The binder, a nanobody, covers a patch of β-strands and an adjoining loop on a DUF2796 domain-containing protein from Gammaproteobacteria. All structures and binding effects described here come from modelling, and none is an experimental result.

Target sequence: MNSKHFAMLLLVPLATVALTPANGADESPPPSAASLKVTDRGPLIFIEFQAPVEAIAGASEGKLEGAAALEIAEGIIKKLRKIRPANTSSRAQCKILSGEAEARPSEDEEGDHRVDVMGMWVMECQKPPLLKYLDISLFKAMPAVNAIDAYYFSDTAQIFKRLTPASKRLSW

Starting nanobody: EVQLVESGGGLVQAGGSLRLSCVASGITISNHPMAWYRQPPGNERDWVATILDENPFYADSVKGRFTVSRDNAKNTLYLQMNSLEPEDTATYYCWDPNRNIWGQGTLVTVSS

Predicted structure:
């Protein structure tokens, strides 16, 4: 137990739930390797980011394994622990209660070992019905990430949007 | 009739450990988000930990010392509290956010 304040998440590999867009045109673009899950149980909002180290480090790094992957993951984790993951309307009166990041082992489709980076934040909003969107601010911590597949879940809605640095608002 | 009942509180010296339980009746807590809050004497109720699906979330003040878990067979939410400090003194409550139902609380006192 290297981190006294972490319980290893033993039960759920974040299998990338690749949602293929069903648009009925030619071939759809492949799912992004980076994903974001927002679970709205206002007043508490849970934000979970996941991506393999290769996706965050950029295409020029190729497959990263072992000590090199962990070193890059450590740098990303430091940034994620200090970042505000999203901006919200001031009317909803939201604040970040907790933020955490960790490296997590995983396997790709060929069974090769890789390292994923997880970010996890808890936000509390005093006026949850006024929270209508999140402007995701994670891209500036990860310049090589061009897209994040974002999912929003509440009691009444499920929303998907592929976010980019130019289009970073998840609305509901 | 839905009830959440906390237990396991008590007096403990700093550095000690306690495990709190929250037994649910009238509902099944599996596959539901469940949370722990605490209210220090003379203060507002503060969030401590949530289990969402299989993922735990923790307040910064308890990370690495507290572990939230649940046992679906016993319909029970747990909070394992290690390395307790006097500032952990509070009444601890479990909360079902989906139904907005609170337990009646269990008192934890951590002495210096």
């Amino acid at each position: 137990m290297n981190s006294k304040h972490f319980a290893m998440l033993l039960l759920v590999p974040l299998a990338t739930v690749a949602l293929t867009p069903a648009n009925g045109a030619d071939e759809s673009p492949p799912p992004s390797a980076a994903s974001l899950k927002v679970t709205d149980r206002g007043p508490l909002i849970f934000i979970e980011f996941q991506a393999p180290v290769e996706a965050i480090a950029g295409a020029s790094e190729g497959k990263l394994e072992g000590a090199a992957a962990l070193e890059i993951a450590e740098g990303i984790i430091k940034k994620l622990r200090k970042i505000r993951p999203a901006n919200t309307s001031s009317r909803a009166q939201c604040k970040i209660l907790s933020g955490e990041a960790e490296a997590r082992p995983s396997e790709d489709e060929e069974g090769d070992h890789r390292v994923d980076v997880m970010g996890m934040w808890v936000m509390e909003c005093q006026k949850p019905p006024l929270l209508k969107y999140l402007d995701i601010s994670l891209f500036k911590a990860m310049p090589a990430v061009n897209a994040i597949d974002a999912y929003y879940f509440s009691d009444t809605a499920q929303i998907f949007k592929r976010l980019t640095p130019a289009s970073k608002r998840l609305s509901w | 009739e839905v009830q959440l009942v906390e237990s396991g509180g008590g007096l403990v010296q700093a550095g000690g450990s306690l495990r709190l339980s929250c037994v649910a009746s009238g509902i099944t807590i599996s596959n539901h988000p469940m949370a722990w809050y605490r209210q220090p004497p003379g203060n507002e109720r503060d969030w401590v930990a949530t289990i969402l699906d299989e993922n735990p979330f923790y307040a910064d003040s308890v990370k690495g010392r507290f572990t939230v878990s649940r046992d679906n067979a016993k319909n029970t939410l747990y909070l394992q509290m290690n390395s307790l400090e006097p500032e952990d003194t509070a009444t601890y409550y479990c909360w079902d956010p989906n139904r907005n139902i609170w337990g009646q609380g269990t008192l934890v006192t951590v002495s210096s």

Numbering runs sequentially along each chain, with no antibody scheme. The target patch has a hydrophobic middle (L44, F46, L97, M120, V122) and charged residues around it (K37, R41, E48, E100). The starting nanobody meets it with all three CDRs and some framework. Each variant is compared with the template, meaning the best design so far.

## Variant 1: A59L

The binder's A59, in CDR2, has no steady contact with the target. With leucine there, predicted affinity increases. L59 makes no steady contact either, but the pose shifts and binder N55 now rests against target M120. The benefit may come indirectly from that repositioning. This becomes the template.

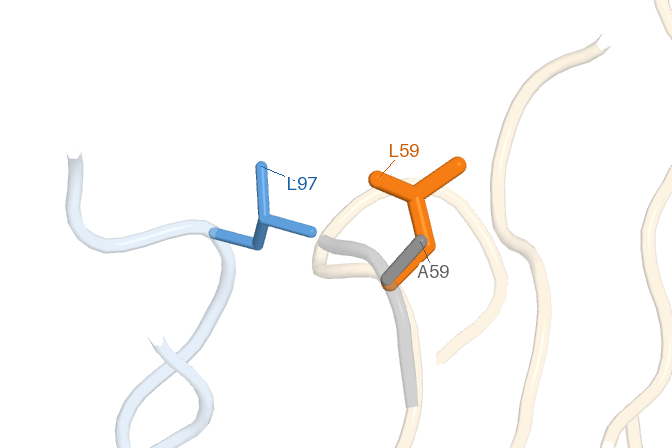
A59L near target L97, with the old binder overlaid on the new pose; in close-ups the old side chain is gray, the new one orange and target residues blue. The close-ups each come from a single predicted structure, whose polar contacts are dashed; some don't hold up in repeat predictions, and the text doesn't count them.

## Variant 2: F57L/Y58N/L59Y

In CDR2, F57 lies against target F46, E48, M120, W121 and V122, Y58 hydrogen-bonds to target S98 through backbone, and L59 has no steady partner. Predicted affinity decreases sharply, and no reliable pose emerges. Losing the broad F57 ring is a plausible cause, though the edits can't be separated.

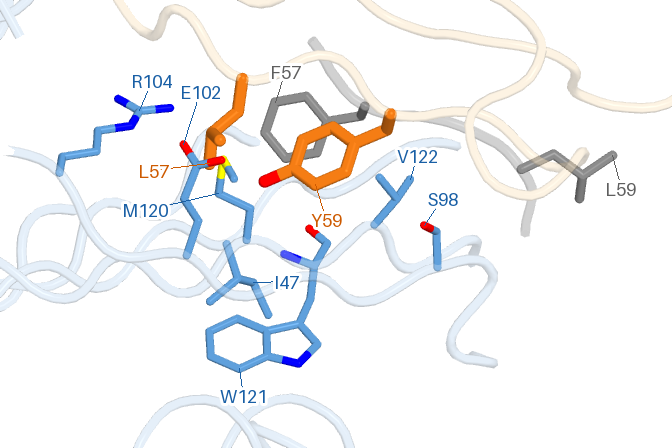
F57L and L59Y overlaid on the earlier pose, with target residues including S98, M120, W121 and V122.

## Variant 3: S30G/N98R

S30 in CDR1 has no steady contact, while N98 in CDR3 hydrogen-bonds to target R41. The result is a large decrease in predicted affinity, with the binder's placement uncertain. An arginine facing R41 would bring positive charges together, although glycine could also loosen CDR1.

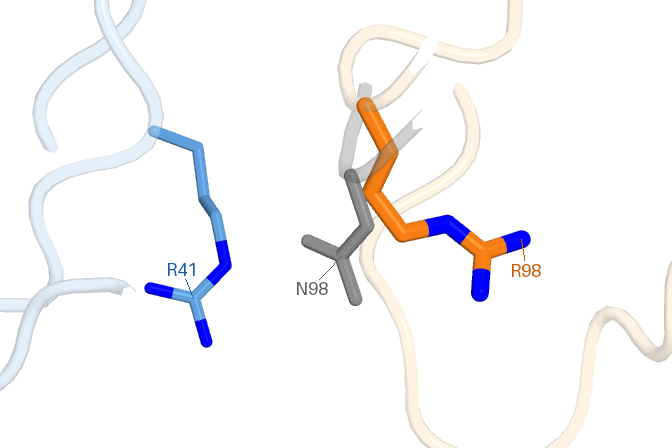
N98R beside target R41.

## Variant 4: S30E/F57L/W95D

S30 is free of steady contacts, F57 covers the hydrophobic middle, and W95 in CDR3 only grazes target R41, P43 and L44. Predicted affinity decreases steeply, and the complex can't be modelled reliably. F57L again looks suspect, but replacing tryptophan with a small acid could also disturb the base of CDR3.

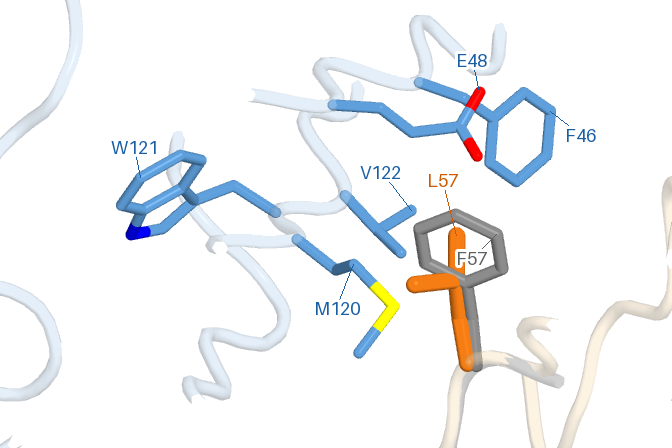
F57L overlaid on the earlier pose, among target F46, E48, M120, W121 and V122.

## Variant 5: H32N/P33V/L59A

In CDR1, P33 leans on target R41 and H32 has no steady partner; nor does L59 in CDR2. Predicted affinity is essentially unchanged. N32 hydrogen-bonds to R41, and V33 touches both R41 and target F46. These gains may offset the reversal of A59L. The template stays.

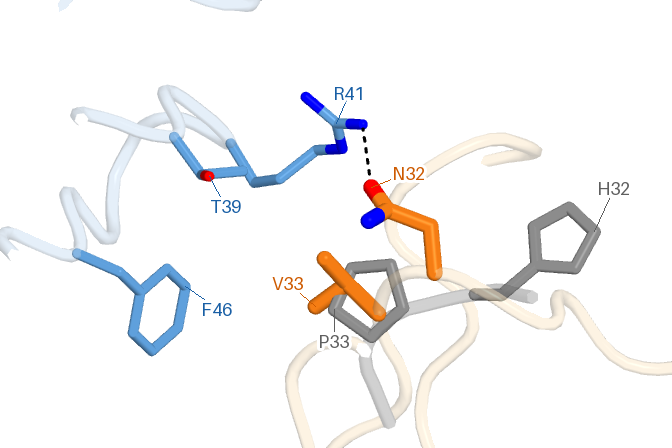
P33V and H32N near target T39, R41 and F46.

## Variant 6: Y58H

Y58 contributes a backbone hydrogen bond to target S98. Histidine brings an increase in predicted affinity. The same bond persists, so the contacts don't explain the improvement. Y58H joins the template.

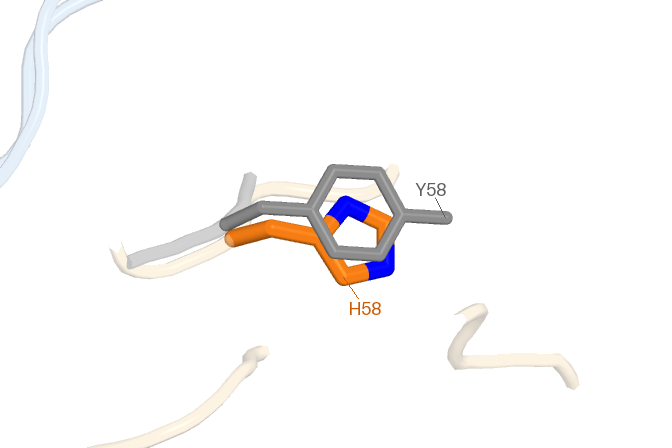
Y58H, with no target residue close enough to draw.

## Variant 7: L52I/D53E/N55Q

In CDR2, L52 sits against target T39 and F46, D53 forms a salt bridge with K37, and N55 hydrogen-bonds to E48 while touching M120. Predicted affinity decreases greatly, leaving no trustworthy pose. Each edit keeps the chemistry but changes branching or length, which suggests that this loop depends on a close geometric fit.

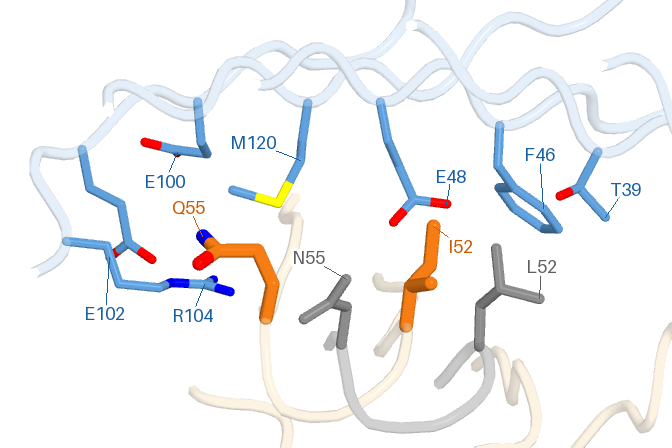
N55Q and L52I, with target residues including T39, F46, E48 and M120.

## Variant 8: P97I/N98D/R99K

In CDR3, P97 rests on target R41, N98 hydrogen-bonds to it, and R99 has no steady contact. Together, the edits increase predicted affinity. I97 still lies against R41, and D98 forms a salt bridge with it, despite the like charge of target D155 nearby. Binder D60 gains contact with target S98, while binder W95 leaves P43 and L44. The charge pairing is an appealing explanation, but it isn't tested alone. All three edits are carried forward.

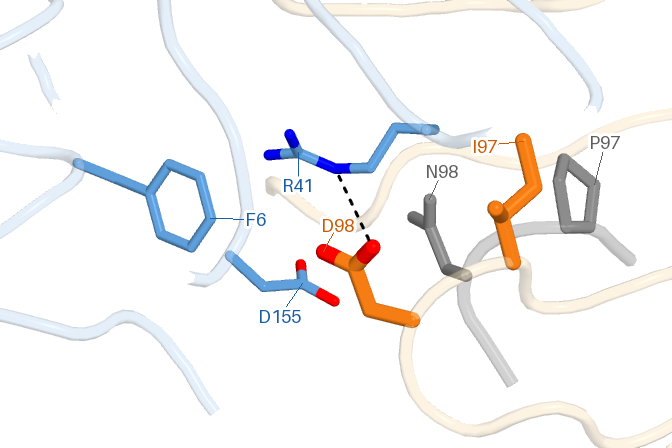
N98D and P97I with target F6, R41 and D155.

## Variant 9: N31S

N31 in CDR1 makes no steady contact. Serine leaves predicted affinity about where it was. It finds no partner either, and binder F57 loses contact with target M120 at no apparent cost. The edit isn't kept.

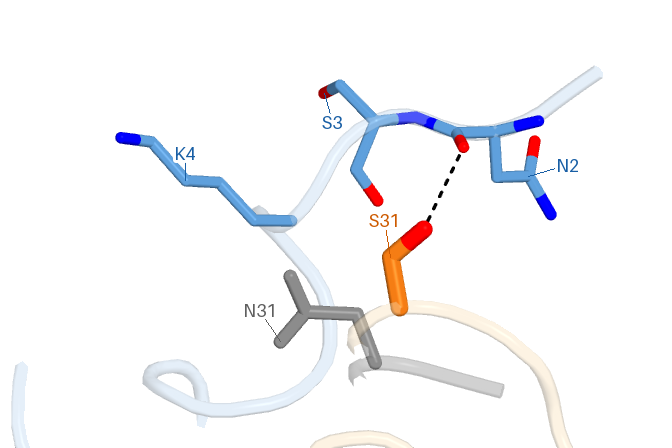
N31S near target N2, S3 and K4.

## Variant 10: P33R

In the current template, P33 only brushes target R41. Predicted affinity decreases sharply with arginine, and no dependable pose is found. A long, positive side chain probably fits badly near target K37 and R41.

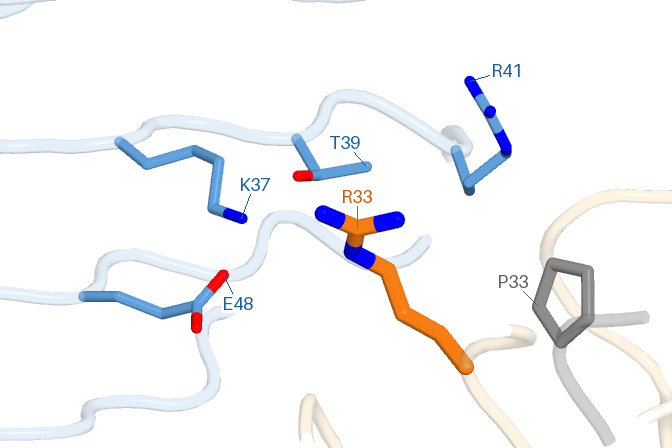
P33R among target K37, T39, R41 and E48.

## Variant 11: P33Y

The same proline, lightly touching target R41, becomes tyrosine. A large decrease in predicted affinity follows, even though Y33 contacts both T39 and R41. Since valine was tolerated alongside other edits and arginine was not, bulk may be the problem. Added contact need not mean a better fit.

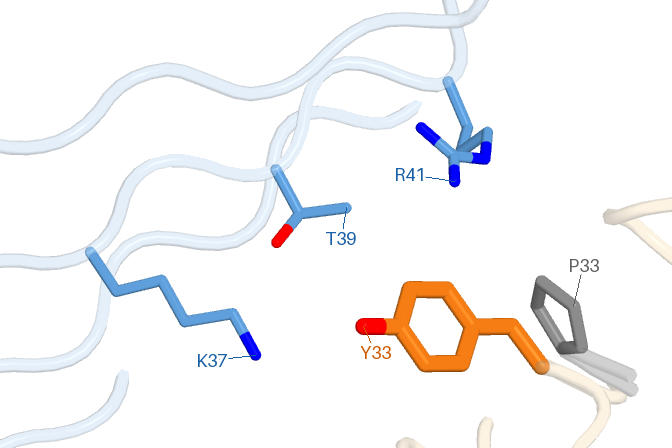
P33Y with target K37, T39 and R41.

## Variant 12: D53L

D53 holds the salt bridge with target K37. Predicted affinity decreases when leucine replaces it. L53 only skims K37, and binder N55 picks up a hydrogen bond to target R104. That bond apparently can't compensate for the lost charge pair.

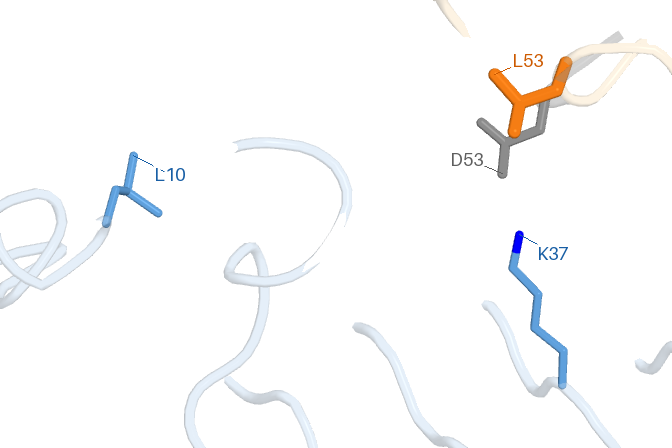
D53L near target L10 and K37.

## Variant 13: S30R

S30 has no steady partner on the target. Arginine makes no real difference to predicted affinity and gains no steady contact, so the position probably faces solvent. The template keeps serine.

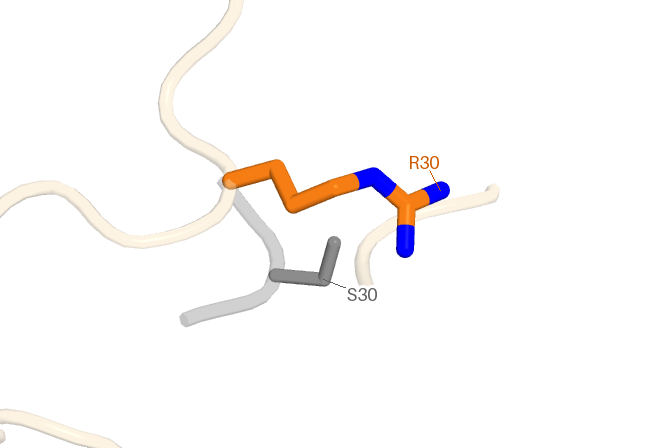
S30R, with no target residue within drawing range.

## Variant 14: L59K

By now, binder L59 rests against target L97. With lysine, predicted affinity decreases. K59 hardly reaches L97, and neighbouring D60 loses contact with target S98. A flexible, charged side chain is probably a poor substitute in a leucine-to-leucine contact.

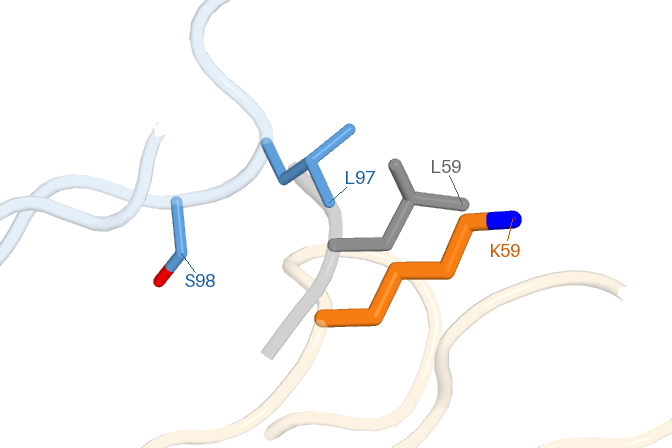
L59K beside target L97 and S98.

## Variant 15: L59G

Glycine removes the side chain that meets target L97. This decreases predicted affinity. G59 just grazes target S98, binder D60 loses its S98 contact and its hydrogen bond to the G99 backbone, and binder K63 loses its salt bridge with E100. Leucine seems to help seat this whole stretch against the target strand.

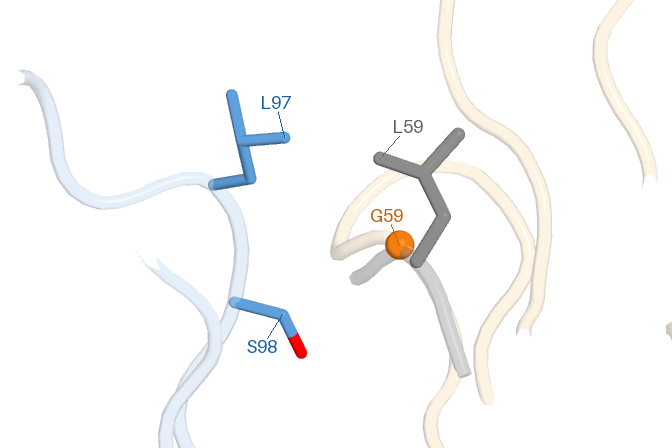
L59G beside target L97 and S98.

## Variant 16: T28I/N55K

T28 in CDR1 has no steady contact, and N55 in CDR2 hydrogen-bonds to target E48. Predicted affinity increases. The pose shifts and K55 forms a salt bridge with E48, while I28 stays without a steady partner. The new charge pair is the likelier contributor, though neither edit is tested separately. Both enter the template.

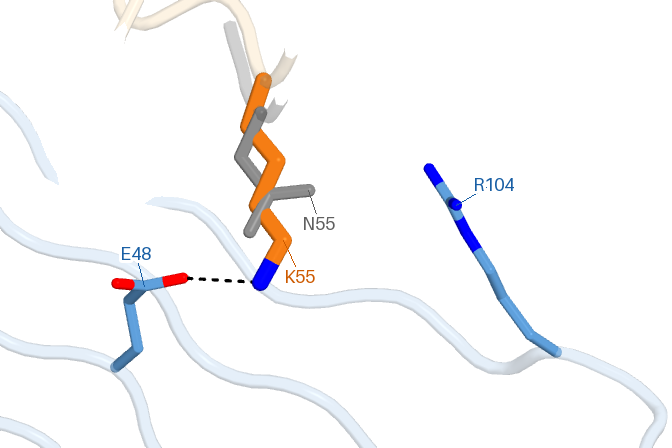
N55K with target E48 and R104.

## Variant 17: L52V

L52 spans target T39 and F46. Shortening it to valine decreases predicted affinity by a wide margin. V52 keeps F46 but loses T39, the pose shifts, and binder P33 settles against target R41. Leucine's reach and shape appear to matter, and its isomer isoleucine also featured in a poorly scoring variant.

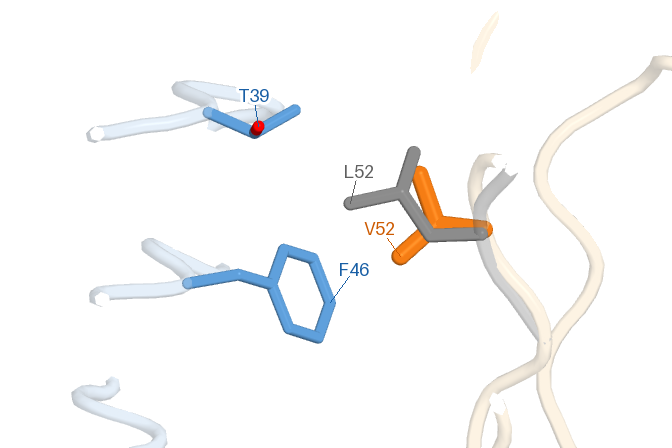
L52V near target T39 and F46, with the old binder overlaid on the new pose.

## Variant 18: D53W/F57Y

D53 pairs with target K37, and F57 lies across F46, E48, M120 and V122. Predicted affinity decreases heavily, and the binder has no reliable placement. Tryptophan can't form the salt bridge, and tyrosine may push a hydroxyl into a largely hydrophobic site. Either or both could be responsible.

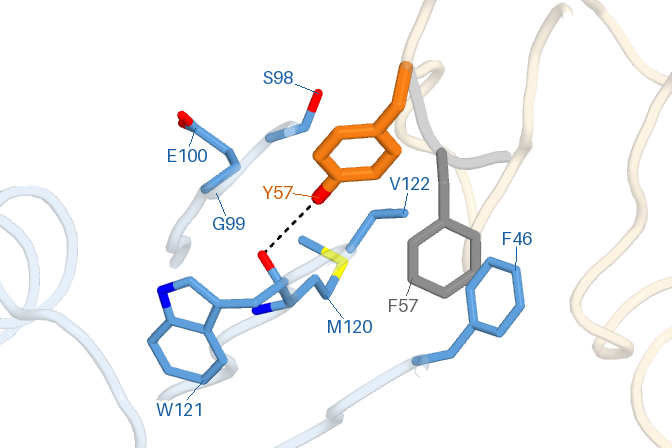
F57Y with target residues including F46, S98, E100, M120 and V122.

## What the target wants

The best design is variant 16, carrying T28I/N55K/Y58H/L59L's parent edit A59L and P97I/N98D/R99K. Its predicted affinity is far above that of the start, and its interface is modelled with confidence.

Final nanobody: EVQLVESGGGLVQAGGSLRLSCVASGIIISNHPMAWYRQPPGNERDWVATILDEKPFHLDSVKGRFTVSRDNAKNTLYLQMNSLEPEDTATYYCWDIDKNIWGQGTLVTVSS

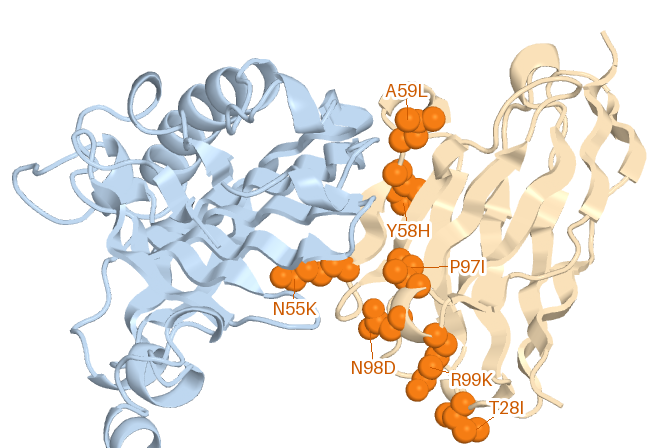
The final complex, with the target pale blue, the binder pale orange and side chains that differ from the start as orange spheres.

The predictions favor a closely fitted hydrophobic centre. Binder T50, L52 and F57 cover target F46, with L52 extending to T39 and F57 to M120 and V122. Framework Y37 and W47 meet target L44, and W47 also reaches L97, S98 and V122. Keep leucine at 52 and phenylalanine at 57, although the latter is only ever changed alongside other edits.

Around that centre, they favor complementary charges: binder D53 for target K37, K55 for E48, K63 for E100, and D98, supported by I97, for R41. Only the D53 pairing is tested by a single edit at its own position. Along target L97 to G99, the preferred arrangement is leucine at binder 59 and histidine at 58, with hydrogen bonds from H58, D60 and K63.

Avoid bulky residues at binder 33, positive charge facing target R41, loss of the acid at 53, and lysine or glycine at 59. The single edits at binder 30 and 31 make little predicted difference.